The target is an unannotated protein from an Actinomycetes bacterium, or possibly one domain of it: MTVQFLIRMKVNFPDDLSDGDRLELRQQEAIKASALAKEGVLLRLWRADSNTTTWGIWQADKASTIEEVLVSLPLHRYMNTEIHQLTEHPNDPAEK

The starting binder is a nanobody, numbered sequentially along its chain: EVQLVESGGGLVQAGGSLRLSCVASGIIIKDHLMAWYRQPPGNERDWVATIGKGLIDYADSVKGRFTVSRDNAKNTLYLQMNSLEPEDTATYYCWDLRNSIWGQGTLVTVSS

Folding the sequences together gives this model.
Amino acid sequence: MTVQFLIRMKVNFPDDLSDGDRLELRQQEAIKASALAKEGVLLRLWRADSNTTTWGIWQADKASTIEEVLVSLPLHRYMNTEIHQLTEHPNDPAEK
Amino acid sequence: EVQLVESGGGLVQAGGSLRLSCVASGIIIKDHLMAWYRQPPGNERDWVATIGKGLIDYADSVKGRFTVSRDNAKNTLYLQMNSLEPEDTATYYCWDLRNSIWGQGTLVTVSS
Repeated sequence: MTVQFLIRMKVNFPDDLSDGDRLELRQQEAIKASALAKEGVLLRLWRADSNTTTWGIWQADKASTIEEVLVSLPLHRYMNTEIHQLTEHPNDPAEK
Repeated sequence: EVQLVESGGGLVQAGGSLRLSCVASGIIIKDHLMAWYRQPPGNERDWVATIGKGLIDYADSVKGRFTVSRDNAKNTLYLQMNSLEPEDTATYYCWDLRNSIWGQGTLVTVSS
């Protein structure tokens, strides 16, 4: 049984991390995100707040799966995350 | 029943090598996003390496020393660990993202 999660991610690079290192990490992150999408774990991503924040819809059988994936992300050590488990809402128009 | 079983752990001196195996049954792991994690004694579980279709990635602490691989004919995931250090001492677990399952773990102890 899969559960959906709304995840907020904000990346803060230290000032002394070079532009080349930043680019490499973002490229590795994109490759990892693509792999997660192919597995059906990462469903959607959006930028928000003048591109300083990324919101995503993820799915897995449990929250610990999401936590283990987040720890493995290239940007993890520079990233603050919020994980919000979602449940059905009786007024969801998509439930039709 | 879907199962992952790790083996290959043991006691080894610093500088040595070990090869861990993770045999899957009840599923075919070809192209799955799978990973190795480790839990040092008294600490939280750390990510070590990931393998998937077109993806191989390592934690900074093991890059150049560890190699993750997969043998589809044997339905087995491997972790080759070279130049082992005492800090590599941990219980090592394999993990299959697609089925959200863990193995039971295999203990690696690196003596100085």

All structures and binding effects described here were inferred by computation, and none was observed in an experiment.

## Mutant 1: positions 98 and 100

The first mutant, R98E/S100Y in CDR3, was predicted to bind far more weakly than its parent, the starting nanobody. Binder Arg98 had formed a salt bridge with target Glu39, and Ser100 had hydrogen bonded to target Asp61 and Thr65. The mutant could not be placed reliably on the target. Repulsion between the new glutamate and Glu39 is a plausible cause, although neither change was tested alone.

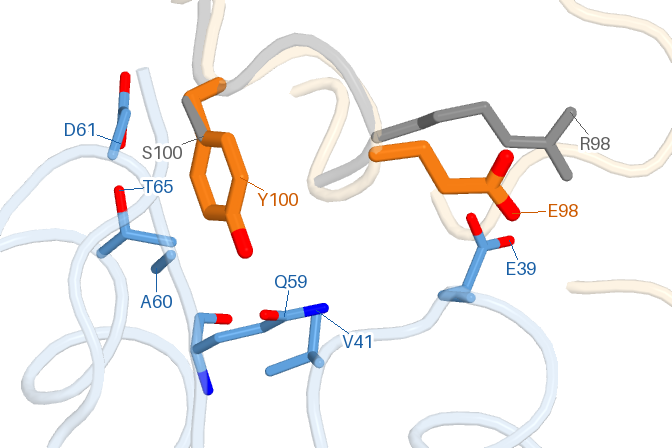
R98E/S100Y overlaid on the parent's pose near target Glu39, Asp61 and Thr65, with old side chains gray, new ones orange and target residues blue. Only one of the repeated predictions is pictured each time, with dashes for its possible hydrogen bonds; a bond that most other predictions lack is treated as absent in the text.

## Mutant 2: four changes in CDR1 and CDR2

D31R/L33T/T50L/D57E was predicted to weaken binding greatly. Of the replaced binder residues, only Leu33 in CDR1 had been firmly engaged, resting against target Ala35 and Glu39 and making a backbone hydrogen bond to the latter. A smaller, more polar threonine may have covered this helical surface poorly, but no dependable complex emerged to confirm it.

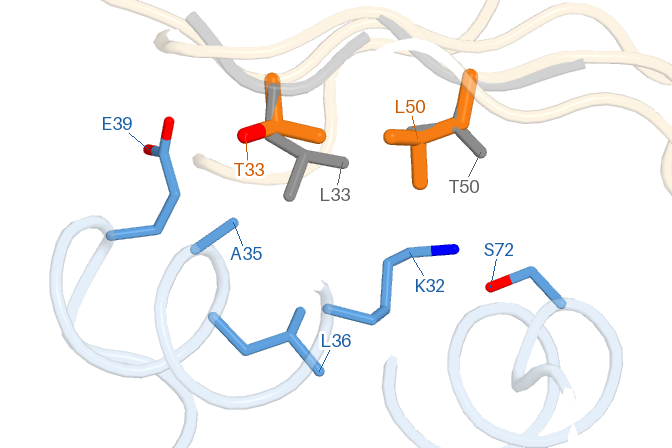
L33T and T50L superimposed on the parent's pose, beside target Lys32, Ala35, Glu39 and Ser72.

## Mutant 3: positions 33 and 57

With L33Q/D57S, predicted affinity was much lower. Binder Asp57 in CDR2 had only grazed target Ser72 and Pro74, so suspicion falls more on position 33, where polar glutamine replaced a leucine lying against target Ala35. The mutant's own contacts remained uncertain.

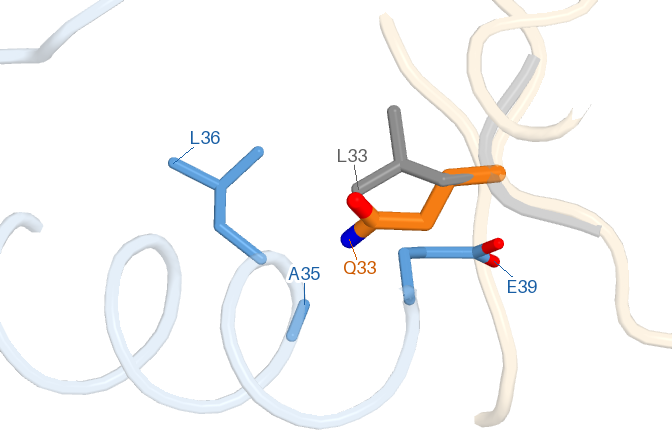
L33Q laid over the parent's pose, with target Ala35, Leu36 and Glu39.

## Mutant 4: positions 31 and 98

D31K/R98H was predicted to bind far more weakly than the parent, and its position on the target was unresolved. Histidine is shorter than arginine and mostly uncharged at neutral pH, so it would be unlikely to preserve the salt bridge to target Glu39. A new positive charge at binder position 31, which had lain at the fringe of that glutamate, did not rescue the mutant.

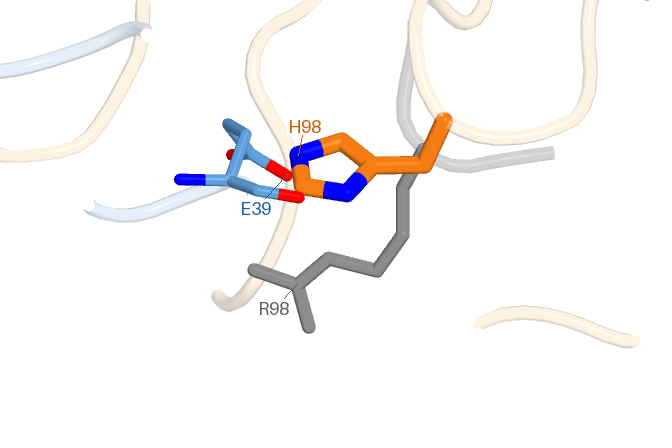
R98H beside target Glu39, shown in the parent's pose.

## Mutant 5: positions 33 and 100

Predicted affinity was much lower for L33R/S100Y. Arginine put a long, charged side chain where binder Leu33 had met target Ala35, while tyrosine replaced the serine that bonded to target Asp61 and Thr65. Although target Glu39 was nearby, an opposite charge helps only if the side chain also fits. Without a trustworthy complex, the cause stayed open.

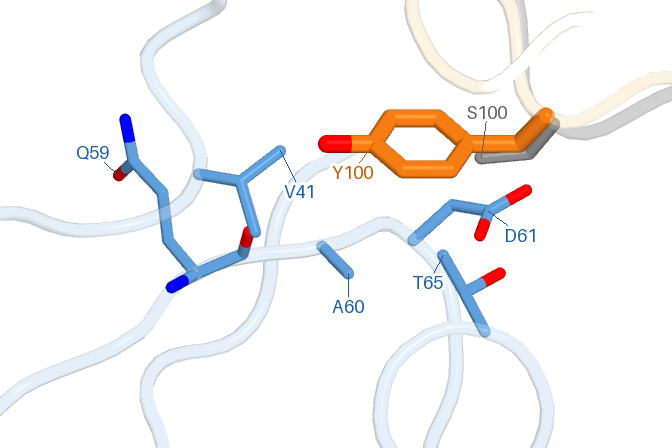
S100Y overlaid on the parent's pose near target Ala60, Asp61 and Thr65.

## Mutant 6: changes in all three CDRs

L33P/T50N/L55V/L97Y was predicted to weaken binding severely. In the parent, binder Leu55 had leaned on target Lys32, and Leu97 on target Glu39 and Val41. Both were altered along with Leu33, where proline, lacking an amide hydrogen, could have broken the backbone hydrogen bond to Glu39. No reliable binding geometry was found.

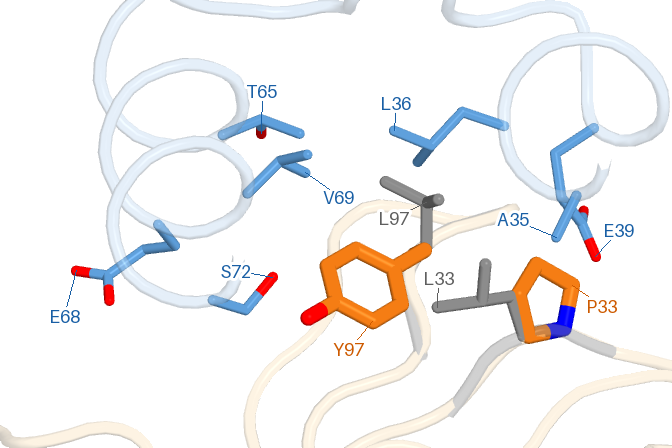
L33P and L97Y set into the parent's pose, with target Ala35, Leu36, Glu39 and Val69.

## Mutant 7: positions 57 and 100

D57S/S100E was predicted to bind much more weakly, so the starting nanobody remained the parent. Glutamate would bring a negative charge close to target Asp61, in place of the hydrogen-bonding hydroxyl of binder Ser100. That mismatch is only a possible explanation, since the mutant had no well-defined placement.

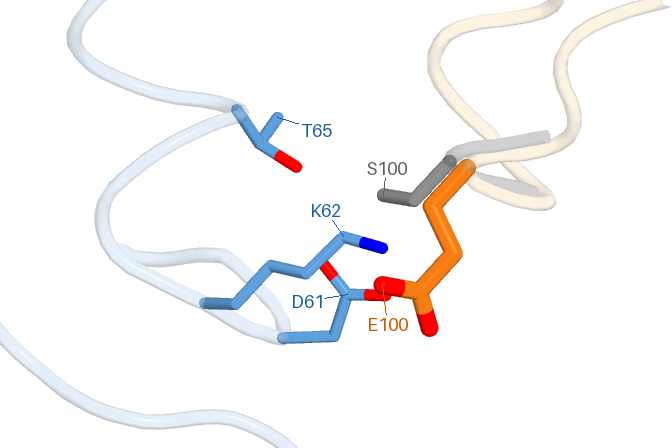
S100E superimposed on the parent's pose, near target Asp61, Lys62 and Thr65.

## Mutant 8: two tyrosines in CDR2

K53Y/L55Y was predicted to strengthen binding and became the new parent. Binder Lys53 had made no consistent contact, whereas Tyr53 lay against target Ala35, Lys38 and Glu39 and hydrogen bonded to Glu39. Binder Tyr55 kept the leucine's contact with target Lys32 and added Ile31 and Ala35.

The rings probably helped by covering successive turns of the helix, since tyrosine suits surfaces that mix nonpolar and charged groups. Elsewhere, binder Arg98 gained packing and a backbone hydrogen bond with target Glu39, while binder Asp96 came close to that same negative charge.

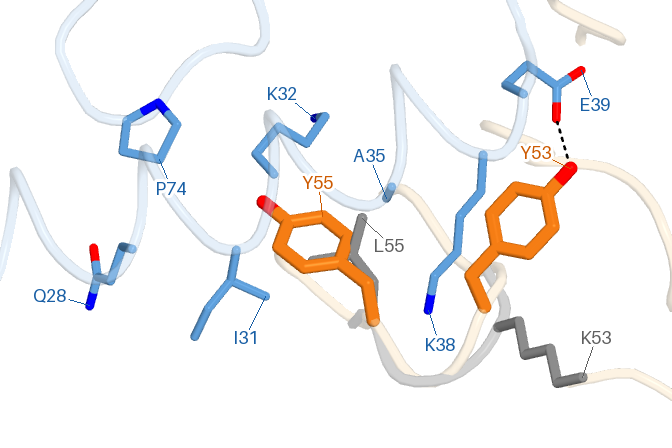
K53Y/L55Y with target Ile31, Lys32, Ala35, Lys38 and Glu39.

## Mutant 9: replacing two aspartates

D57T/D96Y had lower predicted affinity than the new parent. Binder Thr57 reached target Lys32, and Tyr96 in CDR3 removed the like charge near target Glu39 without making a steady contact itself. Binder His32 also engaged Glu39. However, Glu39 lost its packing with binder Leu97 and its backbone hydrogen bond from Arg98, and binder Ser100 lost its bond to target Asp61. These losses may have outweighed the gains.

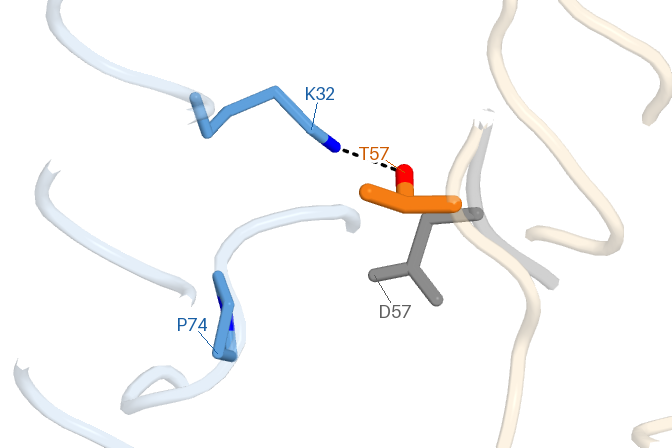
D57T with target Lys32 and Pro74.

## Mutant 10: positions 53 and 96

Y53N/D96E was predicted to weaken binding. Asparagine kept none of the contacts that binder Tyr53 had made with target Ala35, Lys38 and Glu39, and binder Glu96 found no lasting partner. Among other losses, binder Leu33 parted from target Ala35, and Leu97 from target Val69. The result fits a role for the large ring at position 53, though it does not isolate it.

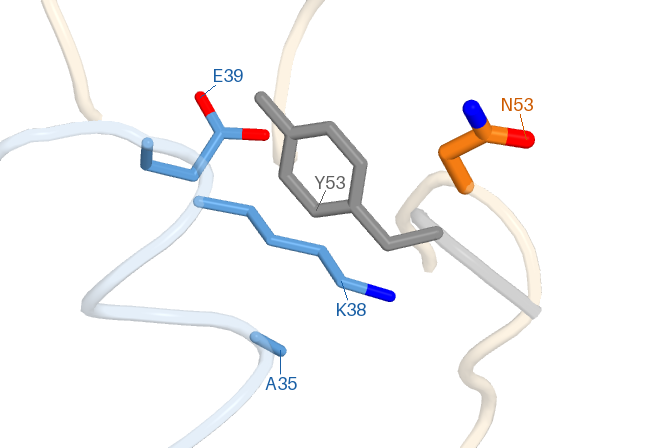
Y53N facing target Ala35, Lys38 and Glu39.

## Mutant 11: positions 96 and 100

D96Y/S100G was predicted to bind more tightly, and both changes were carried forward. Binder Tyr96 only brushed target Glu39 but removed the neighboring negative charge, and binder His32 now met Glu39 with packing and a hydrogen bond. In exchange, Gly100 gave up the serine's bonds to target Asp61 and Thr65. Binder Arg98 lost its salt bridge and backbone bond to Glu39, and Leu97 its packing there.

Relief of repulsion may have contributed, but D96Y had also appeared in mutant 9, and the contacts do not fully explain the different outcomes.

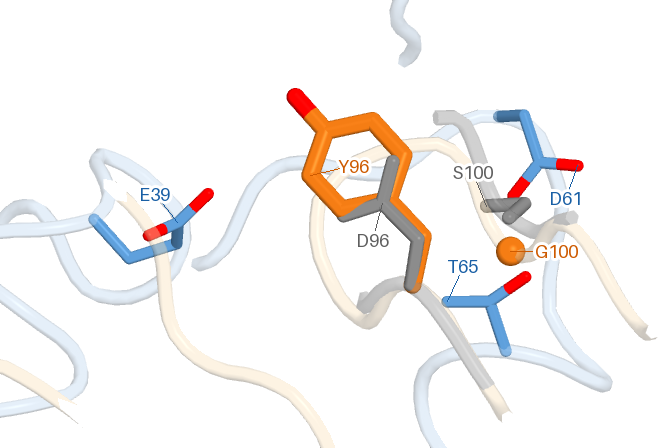
D96Y/S100G near target Glu39, Asp61 and Thr65.

## Mutant 12: isoleucine and tyrosine

For L33I/G100Y, predicted affinity was lower than the parent's. Binder Ile33 preserved the leucine's contacts with target Ala35, Leu36 and Glu39, and Tyr100 spread over target Thr2, Ala60, Asp61 and Thr65. Target Lys32 traded a hydrogen bond with binder Thr50 for a salt bridge with binder Asp57, while binder Arg98 drew away from target Glu39. This mixed picture offers no clear cause.

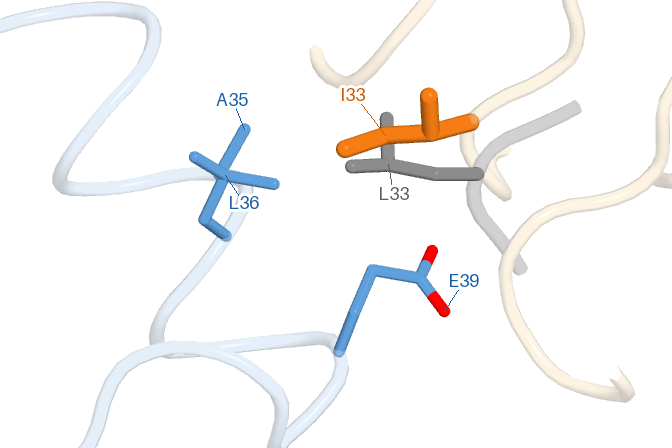
L33I against target Ala35, Leu36 and Glu39.

## Mutant 13: positions 32, 33, 53 and 97

H32R/L33F/Y53H/L97F was predicted to weaken binding sharply. It replaced binder His32 and Tyr53, both hydrogen bonded to target Glu39, and enlarged the leucines that lay against target Leu36 and its neighbors. Phenylalanine may have been too bulky for that patch, but the modelled complex was too uncertain to tell.

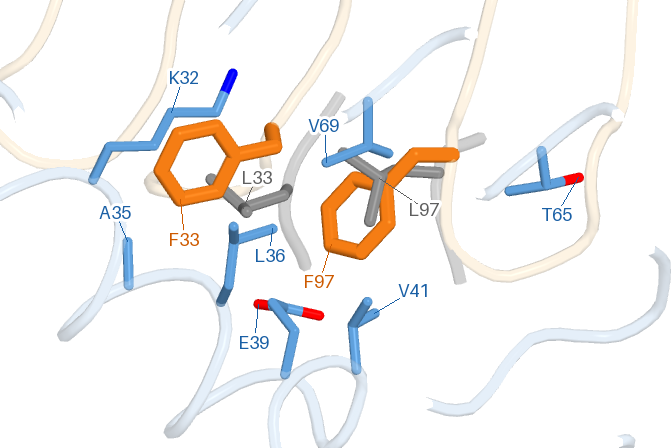
L33F and L97F with target Ala35, Leu36, Val41 and Val69.

## Mutant 14: aliphatic residues in CDR3

N99L/G100I was predicted to bind far more weakly. Binder Leu99, like the asparagine before it, hardly reached target Asp61. Binder Ile100 gained a backbone hydrogen bond to Asp61 and rested against target Asp61, Lys62 and Thr65. These added contacts do not explain the loss, though placing purely nonpolar side chains beside charged groups may have been costly.

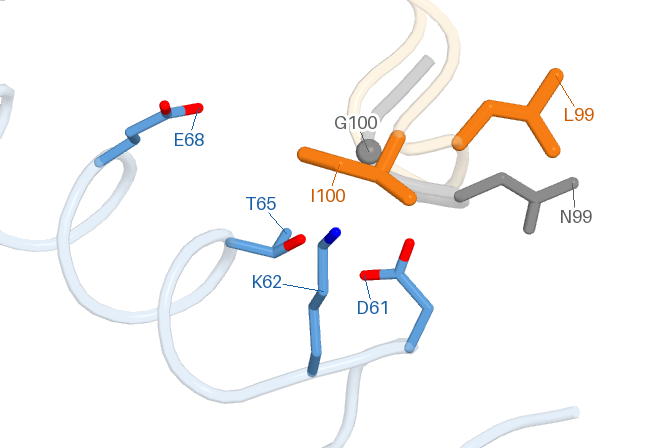
N99L/G100I near target Asp61, Lys62 and Thr65.

## Mutant 15: CDR2 and position 100

Y53K/G54P/Y55L/G100D had much lower predicted affinity. The restored binder Lys53 and new Pro54 merely skimmed target Lys38, while Leu55 held target Lys32 and Ala35 but lost Ile31. Binder Asp100 formed a salt bridge with target Lys62 and a hydrogen bond to Thr65. That apparently could not offset the loss of both rings, and proline may also have strained CDR2.

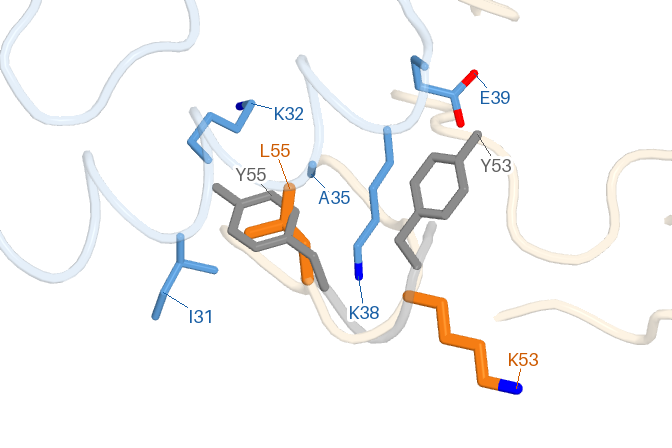
Y53K and Y55L alongside target Ile31, Lys32, Ala35 and Lys38.

## Mutant 16: positions 33, 57, 96 and 98

L33I/D57S/Y96Q/R98P was predicted to weaken binding greatly, and it yielded no credible complex. Binder Ile33 had preserved the local contacts in mutant 12, and Asp57 and Tyr96 were peripheral in the parent. Proline is therefore a reasonable suspect: it removed the arginine lying against target Glu39 and would restrict the CDR3 backbone.

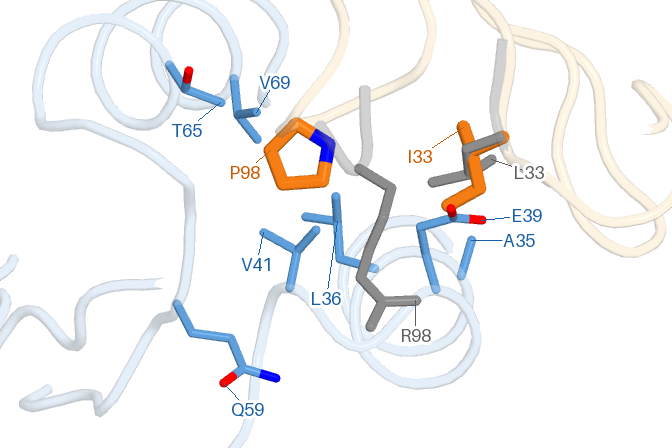
L33I and R98P overlaid on the parent's pose, with target Ala35, Leu36, Glu39 and Val41.

## Mutant 17: positions 33, 50, 98 and 100

L33I/T50D/R98K/G100Y had higher predicted affinity and became the parent. In CDR2, binder Asp50 replaced the threonine's hydrogen bond to target Lys32 with a salt bridge, and binder Asp57 paired with the same lysine. Binder Ile33 retained the leucine's contacts, Lys98 stayed against target Glu39, and Tyr100 covered target Thr2, Ala60, Asp61 and Thr65.

Mutant 12 had carried L33I/G100Y on the same parent, so adding T50D/R98K reversed the outcome. Better charge pairing around Lys32 is an appealing explanation, but the two added changes cannot be separated.

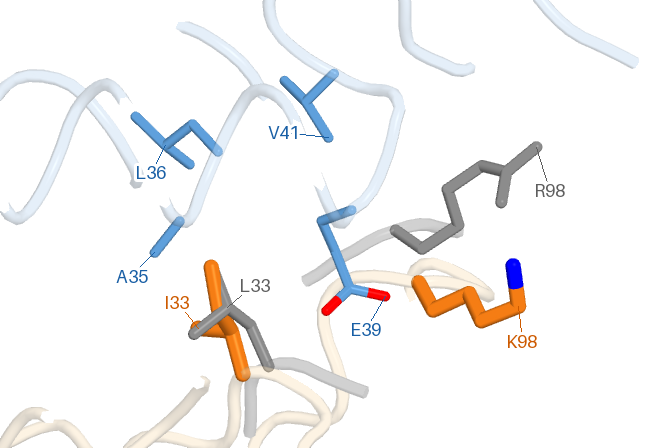
L33I and R98K with target Ala35, Leu36, Glu39 and Val41.

## Mutant 18: arginine and aspartate in CDR3

K98R/Y100D was predicted to bind more weakly and was not kept. Binder Arg98 rested against target Glu39 as the lysine had. Binder Asp100 made a salt bridge to target Lys62 and a hydrogen bond to Thr65, but surrendered the tyrosine's packing with target Thr2, Ala60 and Asp61. The ring's broad coverage may have been worth more than a charge pair competing with water.

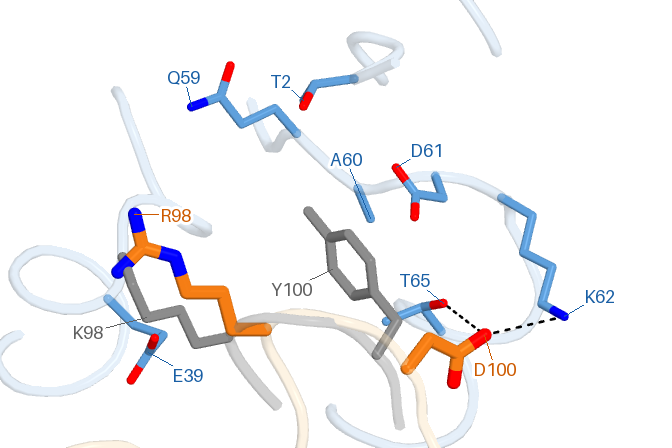
K98R/Y100D with target Thr2, Glu39, Asp61, Lys62 and Thr65.

## The resulting design

The best design was mutant 17, predicted to bind far more tightly than the starting nanobody. It accumulated L33I/T50D/K53Y/L55Y/D96Y/R98K/S100Y.

Its sequence is: EVQLVESGGGLVQAGGSLRLSCVASGIIIKDHIMAWYRQPPGNERDWVADIGYGYIDYADSVKGRFTVSRDNAKNTLYLQMNSLEPEDTATYYCWYLKNYIWGQGTLVTVSS

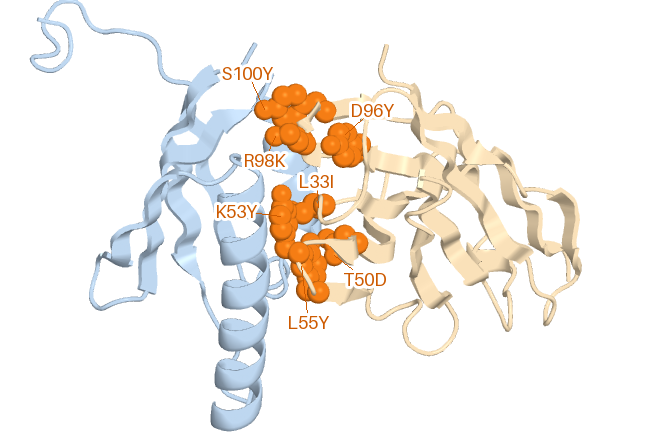
The whole final complex, with the target pale blue, the binder pale orange and side chains that differ from the start as orange spheres.

## What the predictions favor

The predictions favor a binder that covers the target helix from Ile31 to Glu39. Tyrosines at binder positions 53 and 55 supplied broad packing, with leucine or isoleucine at 33 alongside. Target Glu39 took hydrogen bonds from binder His32, Tyr53 and the backbone at 33, while target Lys32 paired with binder Asp50 and Asp57.

In CDR3, the favored pattern was an uncharged tyrosine at 96, leucine at 97 against target Val41 and Val69, and a long, positive side chain at 98. Position 100 depended on context: glycine and tyrosine each appeared in an improved combination, but tyrosine did not ensure a gain. Binder Tyr37, Trp47, Trp95 and Trp102 lined the target helix from Thr65 to Ser72, and binder Asp60 paired with target Arg77. These were never varied, so their tolerance is unknown.

The predictions argue against polar, charged or aromatic residues at binder position 33, smaller replacements for the CDR2 tyrosines, acids at 98 or 100, aliphatic residues at both 99 and 100, and proline at 33, 54 or 98. Because every mutant combined changes, these preferences are best read as guidance on combinations.